User: The target is 7,8-dihydroneopterin aldolase from Bacteroidales.

Target sequence: MKTIEIALSDLHFHARHGVFKQENIVGNEFIVALNVRIPFTDGIDDDDLDATISYADLYDIIADEMKRPRKLLETVANDICLRICGKWPQILSGEITICKSTPPIPGITGSASVRLFF

Starting nanobody, numbered sequentially along the chain: QVQLQESGGGLVQAGDSLRLSCTTSGSSLSKYIMGWFRQAPGEEREFGASISLEGRTAYADSVKGRFTISRDNAKNTVYLQMNSLKAEDTAVYYCAARYPVAREPGDAYPYWGQGTQVTVSS

The predicted pose of the binder on its target:
Amino acid sequence: MKTIEIALSDLHFHARHGVFKQENIVGNEFIVALNVRIPFTDGIDDDDLDATISYADLYDIIADEMKRPRKLLETVANDICLRICGKWPQILSGEITICKSTPPIPGITGSASVRLFF
Amino acid sequence: QVQLQESGGGLVQAGDSLRLSCTTSGSSLSKYIMGWFRQAPGEEREFGASISLEGRTAYADSVKGRFTISRDNAKNTVYLQMNSLKAEDTAVYYCAARYPVAREPGDAYPYWGQGTQVTVSS
């Protein structure tokens, strides 16, 4: 079966997710990536907007969930996944990564991330 | 592990209607995104229709307006109502199920029925 991938990369958000109170007050920088795979149908051959998924609509879901602070990034990823799959049942599979750019871990020089396959 | 069984296939004439059923067992239908796929002789399997847990639907362009997917979670059954059938609709029709969250990367629909033959004569 022929498929197409729609991807959003390097989405930057300031958000207040985290288990520490200071994170919930000051916030952190997050980088989000999403890809979804859908069937390639004849409507794509015919330049039909209804044959695909708007990456603007995908972005709106991500942005909305990033506004609501959660303790776990796993929870944020799961909520985004459920909304996307609920709205577009033609999605065959997907992947979301949520990266906290500067995790509040003493001595850390890198980032921390969660990846959810759906 | 969910098990899927299709029924309702057969031989019909162009313009006729047919209703396929897919019964789930071993797990509740309510946990799954459900799809109908089809495979014509010598062709790859193709997407037909899908339905989310909440009942939102999507269709391939070739069947849009003629086919309707629906689910009855109480009966653990998914339906495909096929109207205005054409010779091009001749295929084996497969019911498939997936979780909204994959356990491993890659495979879209891990659970499949055995298929039911639909033949549309001119």

All structures and binding outcomes here are predictions from modelled interfaces, not measurements.

After S28T, does the binder attach to the target better than before?

Advisor: No, it is predicted to attach about as before. Binder position 28 lies in CDR1 and has no steady contact with the target as either serine or threonine, so the added methyl group has nothing to engage. The starting design remains the parent, the best design so far.

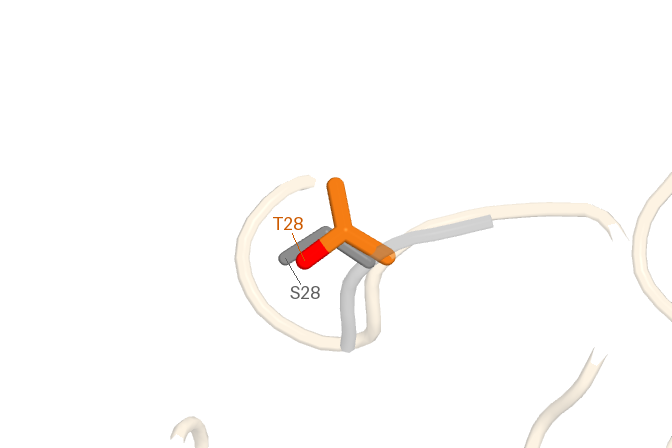
Close-up of S28T, with the old side chain gray and the new one orange; target residues, blue in these close-ups, are too distant to be drawn here. In every panel, a dashed line is a polar contact in that particular model; the text follows the consensus of the predictions, so the two can differ.

User: Good or bad for binding: R56D?

Advisor: Neither, by prediction. In CDR2, the binder's R56 rests against target K87, while aspartate only grazes target G86, K87 and P89. A negative charge near a lysine might seem attractive, but no salt bridge appears, and the parent stays.

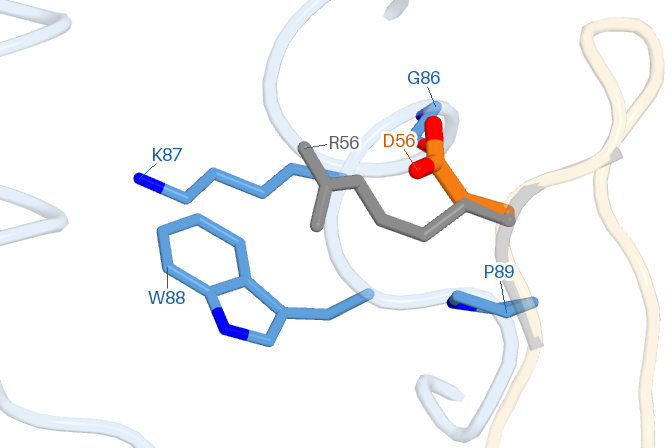
R56D with target G86, K87, W88 and P89.

User: In what direction, if any, would S50M move binding?

Advisor: Sharply downward, in the prediction. The binder's S50, in CDR2, hydrogen-bonds to the backbone of target P89 and Q90 and sits against the P89 ring. With methionine, no reliable bound arrangement emerges. The longer side chain has no hydroxyl for those bonds and probably crowds the target loop as well, so the edit is dropped.

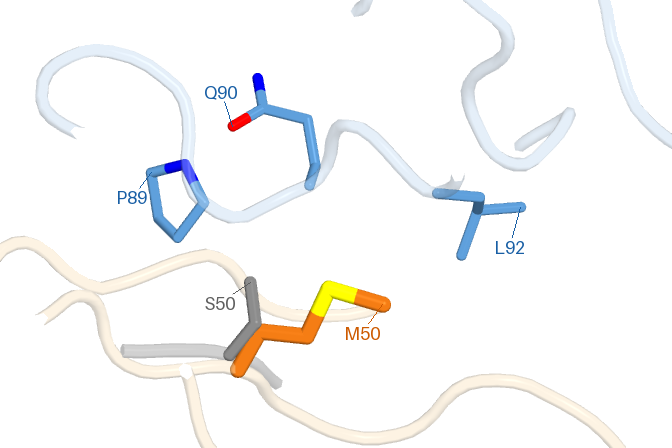
S50M with target P89, Q90 and L92.

User: Is the R56S candidate an improvement or a regression over the parent?

Advisor: A predicted improvement. Where arginine leaned on target K87, serine hydrogen-bonds to the backbone of target G86 and lies against P89. A small hydroxyl group may suit the end of this target helix, where backbone groups are available for bonding, though that is only an inference. This candidate becomes the parent.

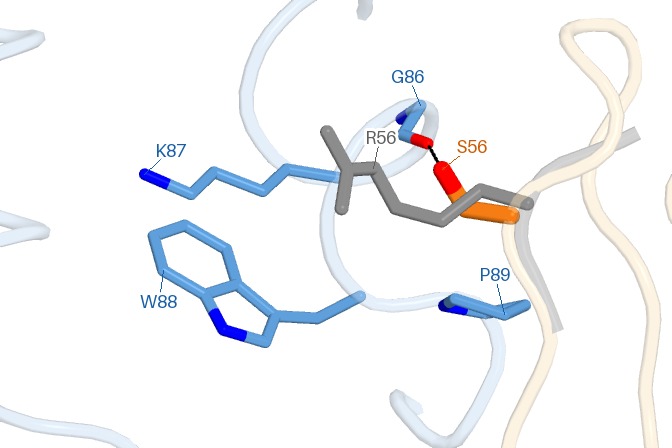
R56S with target G86, K87, W88 and P89.

User: Tell me whether I51V affects how the binder binds the target.

Advisor: It doesn't appear to in the model. Isoleucine and valine at this CDR2 position both just brush target P89, so trimming one carbon changes little at the interface. The parent keeps I51.

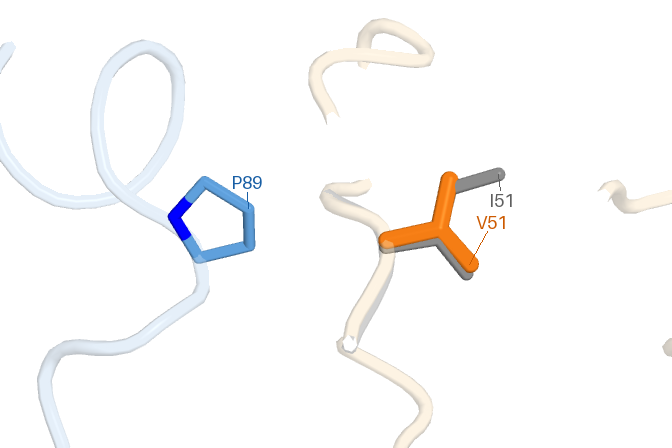
I51V with target P89.

User: Does the binder attach better after T57V?

Advisor: No, the computed binding is about the same. The edit swaps a hydroxyl for a methyl in CDR2 while preserving the shape. Either residue makes only glancing contact with target P89, which probably explains why polarity matters little here. T57 stays.

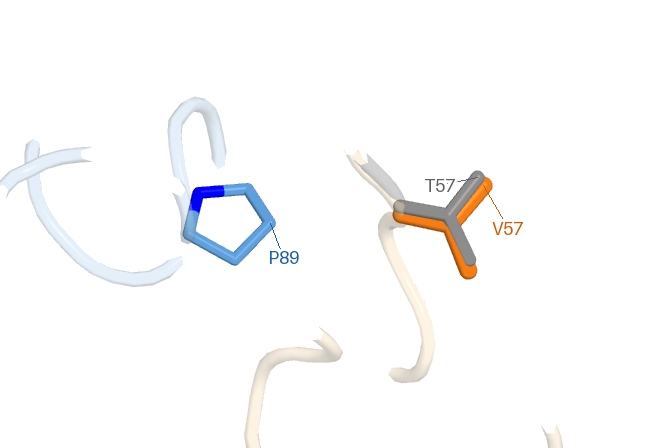
T57V with target P89.

User: Is A108G good or bad for binding?

Advisor: Good, according to the prediction. The binder's A108, in CDR3, sits against target L92, whereas glycine only skims L92 and S93. Reduced contact doesn't explain a gain. Glycine might let the loop settle more comfortably, but that is conjecture. The new parent carries R56S and A108G.

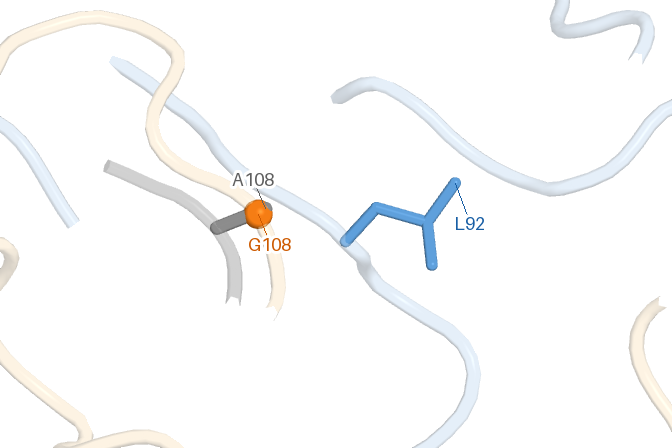
A108G with target L92.

User: Which way, if at all, would A102G move binding?

Advisor: Downward, as modelled. The binder's A102, in CDR3, forms a backbone-to-backbone hydrogen bond with target F117 and nestles against F117 and F118 on the target's last strand. Glycine loses the bond and hardly reaches either residue. Elsewhere, binder V101 gains contact with target C81, while binder F37 loses target L92. The alanine methyl likely helps seat the loop on this strand, and the parent keeps it.

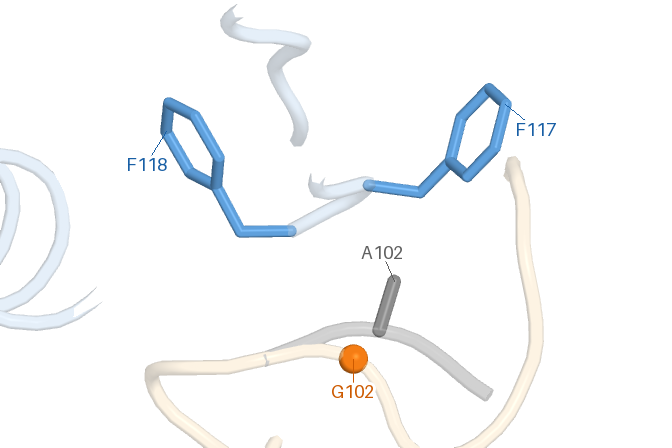
A102G with target F117 and F118.

User: Is S56Y an improvement or a regression?

Advisor: Neither; it is predicted to perform on par. The binder gives up serine's hydrogen bond to the target G86 backbone, and the tyrosine lies against target K87. The new contact may offset the lost one, which suggests that this hydrogen bond is not essential. S56 stays in the parent.

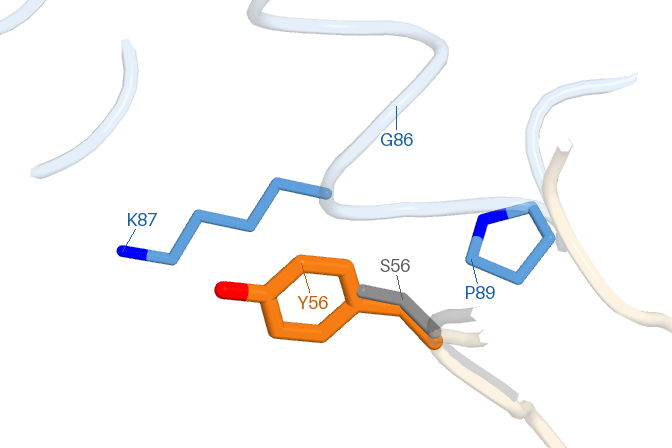
S56Y with target G86, K87 and P89.

User: Does S52E affect binding?

Advisor: It seems to: predicted binding weakens greatly. The binder's S52, in CDR2, hydrogen-bonds to the target G86 backbone and fits against G86 and P89. With glutamate, the model finds no dependable placement for the binder. The side chain is probably too long for the space, and its negative charge is a poor match for backbone carbonyls. The edit is discarded.

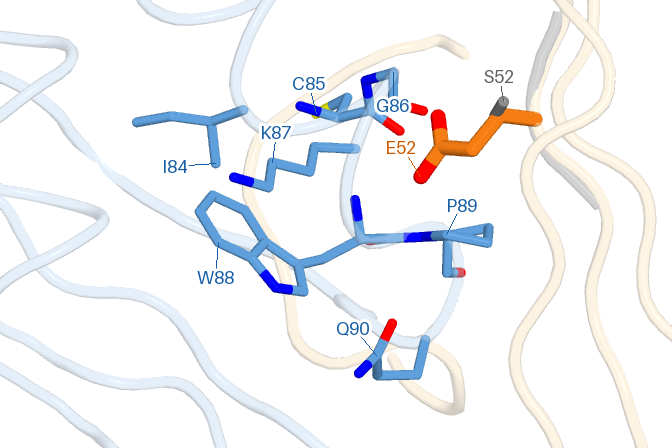
S52E laid onto the earlier design's pose, with target residues including C85, G86, K87 and P89.

User: With A102L, does the binder attach better than before?

Advisor: No, it is expected to attach less well. Leucine preserves the backbone hydrogen bond to target F117 and the contact with F118, but no longer packs against F117. Binder F37 again loses target L92. Since both glycine and leucine fall short, alanine looks like the best-fitting size of the three, and it stays.

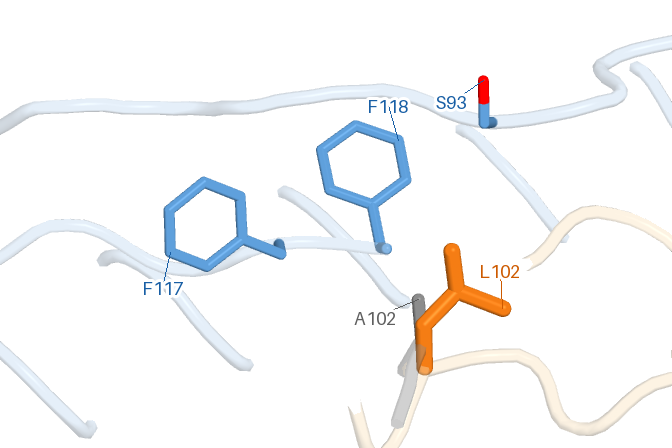
A102L with target S93, F117 and F118.

User: Good or bad for binding: R98S?

Advisor: Very bad, in the prediction. The binder's R98 reaches from CDR3 to hydrogen-bond with the backbone of target I91 and L92. The serine candidate has no trustworthy bound pose. Serine is short and uncharged, so it presumably cannot span that gap or complement the backbone carbonyls. The parent keeps R98.

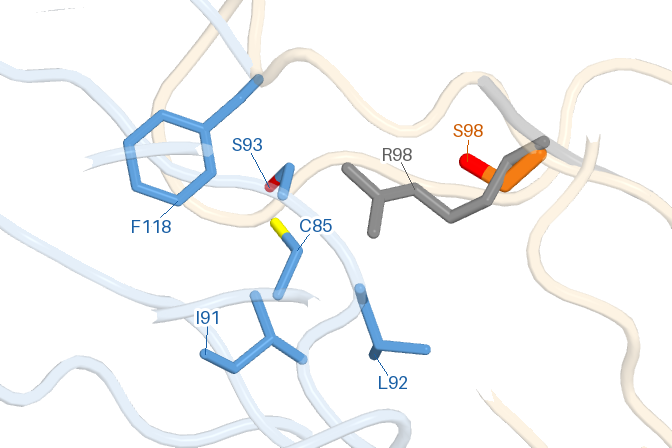
R98S laid onto the earlier design's pose, with target residues including I91, L92 and F118.

User: In what direction, if any, does S52D move binding?

Advisor: Steeply downward, as computed. Aspartate is shorter than glutamate, yet it too leaves the binder without a convincing pose, in place of serine's close fit against target G86 and P89. Even this carboxylate may be too bulky, or its charge may be unwelcome. S52 stays.

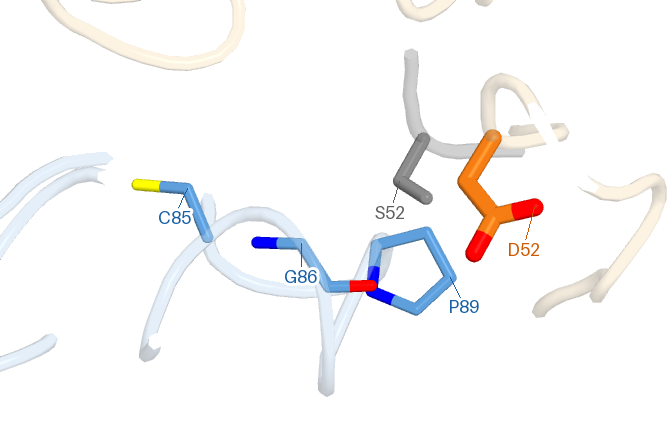
S52D with target C85, G86 and P89.

User: Is the S52H candidate an improvement or a regression over the parent?

Advisor: A large predicted regression. Histidine can donate a hydrogen bond and carries no negative charge, but again no reliable complex emerges. All three replacements are bigger than serine, so lack of room beside target G86 and P89 is the simplest shared explanation. The parent is unchanged.

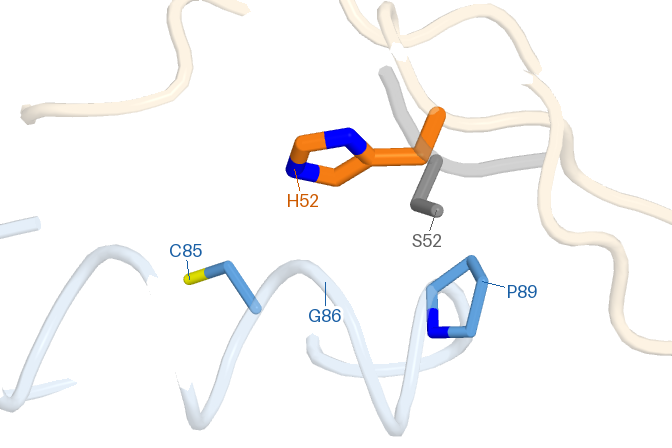
S52H with target C85, G86 and P89.

User: Tell me whether G106Q affects binding.

Advisor: It doesn't appear to change the predicted strength. The binder's G106, in CDR3, grazes target S93, and glutamine grazes S93 and F118.

Contacts do shift elsewhere. Binder S56 meets target K87, binder V101 meets target C81, and binder Y109 hydrogen-bonds to the target P89 backbone. Meanwhile, binder F37 loses target L92, and the hydrogen bonds from binder R98 to target I91 and from binder A102 to target F117 disappear. These changes may roughly cancel, and the edit is not kept.

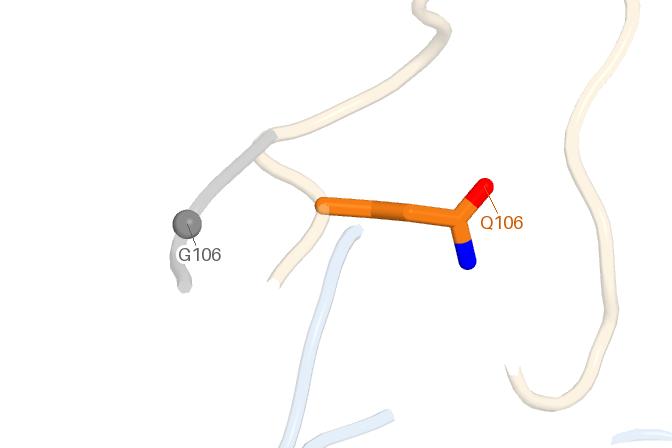
G106Q with the old binder laid onto the new pose and no target residue near enough to be drawn.

User: Does G106D make the binder attach better?

Advisor: No, the prediction is about as before. Like glycine, aspartate lightly touches target S93, and it also brushes target R37 without forming a salt bridge. This position seems too peripheral for the charge to pay off, so G106 stays.

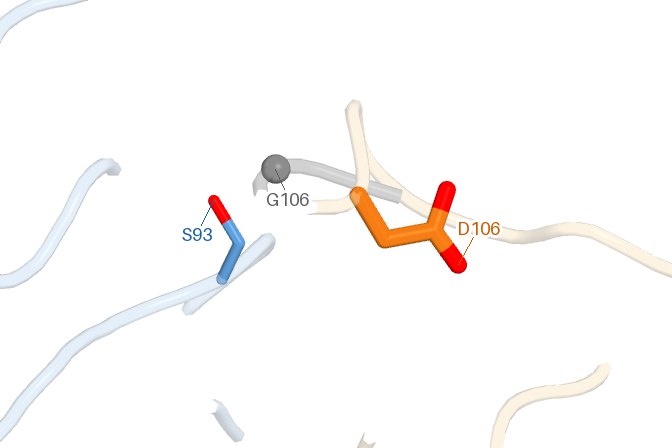
G106D with target S93.

User: Is R98K good or bad for binding?

Advisor: Neither, as modelled. Lysine loses arginine's hydrogen bonds to the backbone of target I91 and L92, and only skims those residues and F118. Since lysine is tolerated and serine is not, length or positive charge may matter more than those particular bonds. The parent retains arginine.

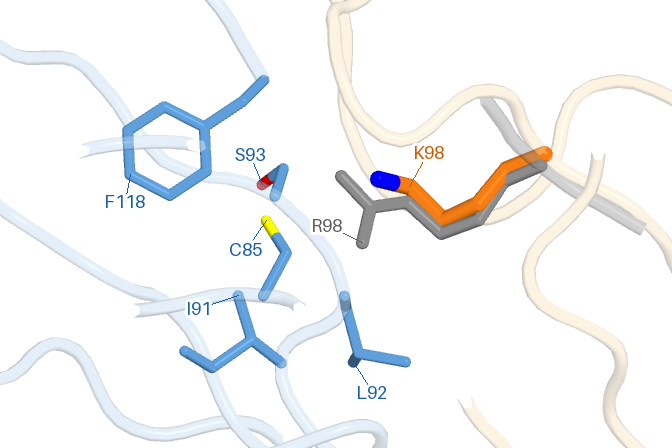
R98K with target residues including I91, L92 and F118.

User: In what direction, if any, would L53Y move binding?

Advisor: Strongly upward, by prediction. The binder's L53, in CDR2, has no lasting contact with the target. Tyrosine hydrogen-bonds to the backbone of target L82 and G86 and lies against C85 and G86. Other binder residues gain contacts too: E54 with target G86, S56 with target K87, and P100 with target C85.

Target G86 has no side chain, so it plausibly leaves a flat patch of helix for a ring to cover, with backbone exposed for bonding. This candidate becomes the parent.

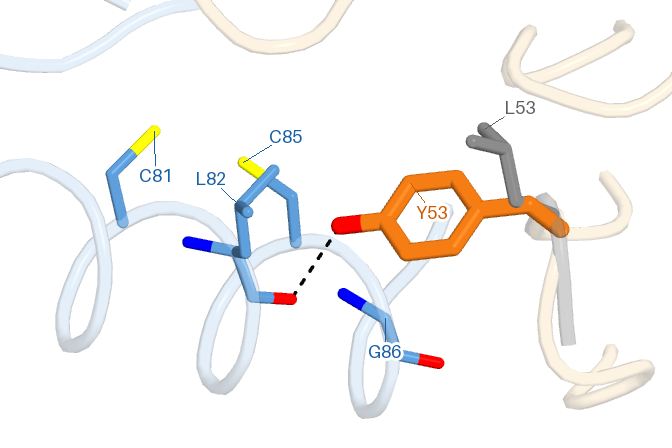
L53Y with target C81, L82, C85 and G86.

User: Is S56R an improvement or a regression over this parent?

Advisor: Neither; the two are predicted to be on par. Restoring arginine keeps the contacts with target K87 and P89 but loses the hydrogen bond to the G86 backbone. Serine's earlier advantage therefore seems to depend on context, perhaps because binder Y53 now holds the same stretch of helix. S56 stays.

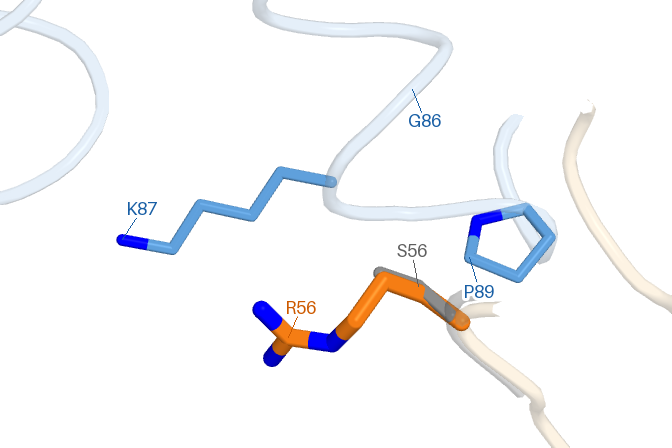
S56R with target G86, K87 and P89.

User: Which design is best overall?

Advisor: The one carrying L53Y, R56S and A108G. It is predicted to bind far better than the start, and its interface is modelled with confidence.

Final sequence: QVQLQESGGGLVQAGDSLRLSCTTSGSSLSKYIMGWFRQAPGEEREFGASISYEGSTAYADSVKGRFTISRDNAKNTVYLQMNSLKAEDTAVYYCAARYPVAREPGDGYPYWGQGTQVTVSS

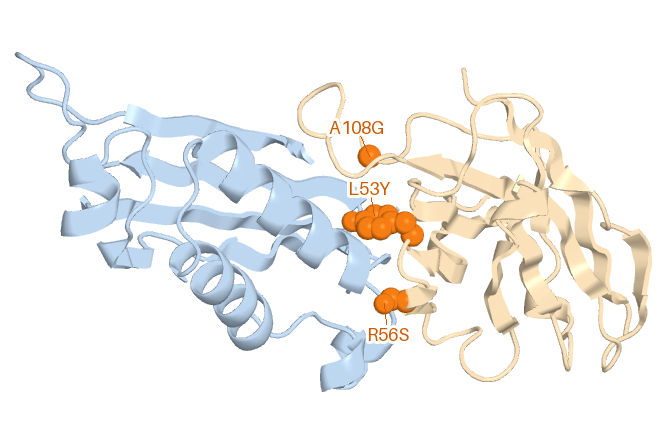
The whole final complex, with the target pale blue, the binder pale orange and the side chains that differ from the start as orange spheres.

User: What does this target want from a binder?

Advisor: The predictions favor a close fit to the target's backbone from L82 through L92. On the binder, that means small hydroxyl-bearing serines at 50 and 52, tyrosine at 53 to cover and hydrogen-bond to the helix, and a long, positive side chain at 98. Alanine suits binder position 102, against target F117 and F118, and glycine is favored at 108 for reasons the contacts leave unclear. Binder position 56 is fairly tolerant, with serine a sound choice, while the edits tried at 28, 51, 57 and 106 make little difference.

The binder's framework also takes part in the model, though no edit tests it: F37 contacts target M1 and L92, F47 contacts target P39 and Q90, and E44 and D61 supply hydrogen bonds.

The predictions argue against larger side chains at binder positions 50 and 52, a short, neutral one at 98, and either shrinking or enlarging the alanine at 102.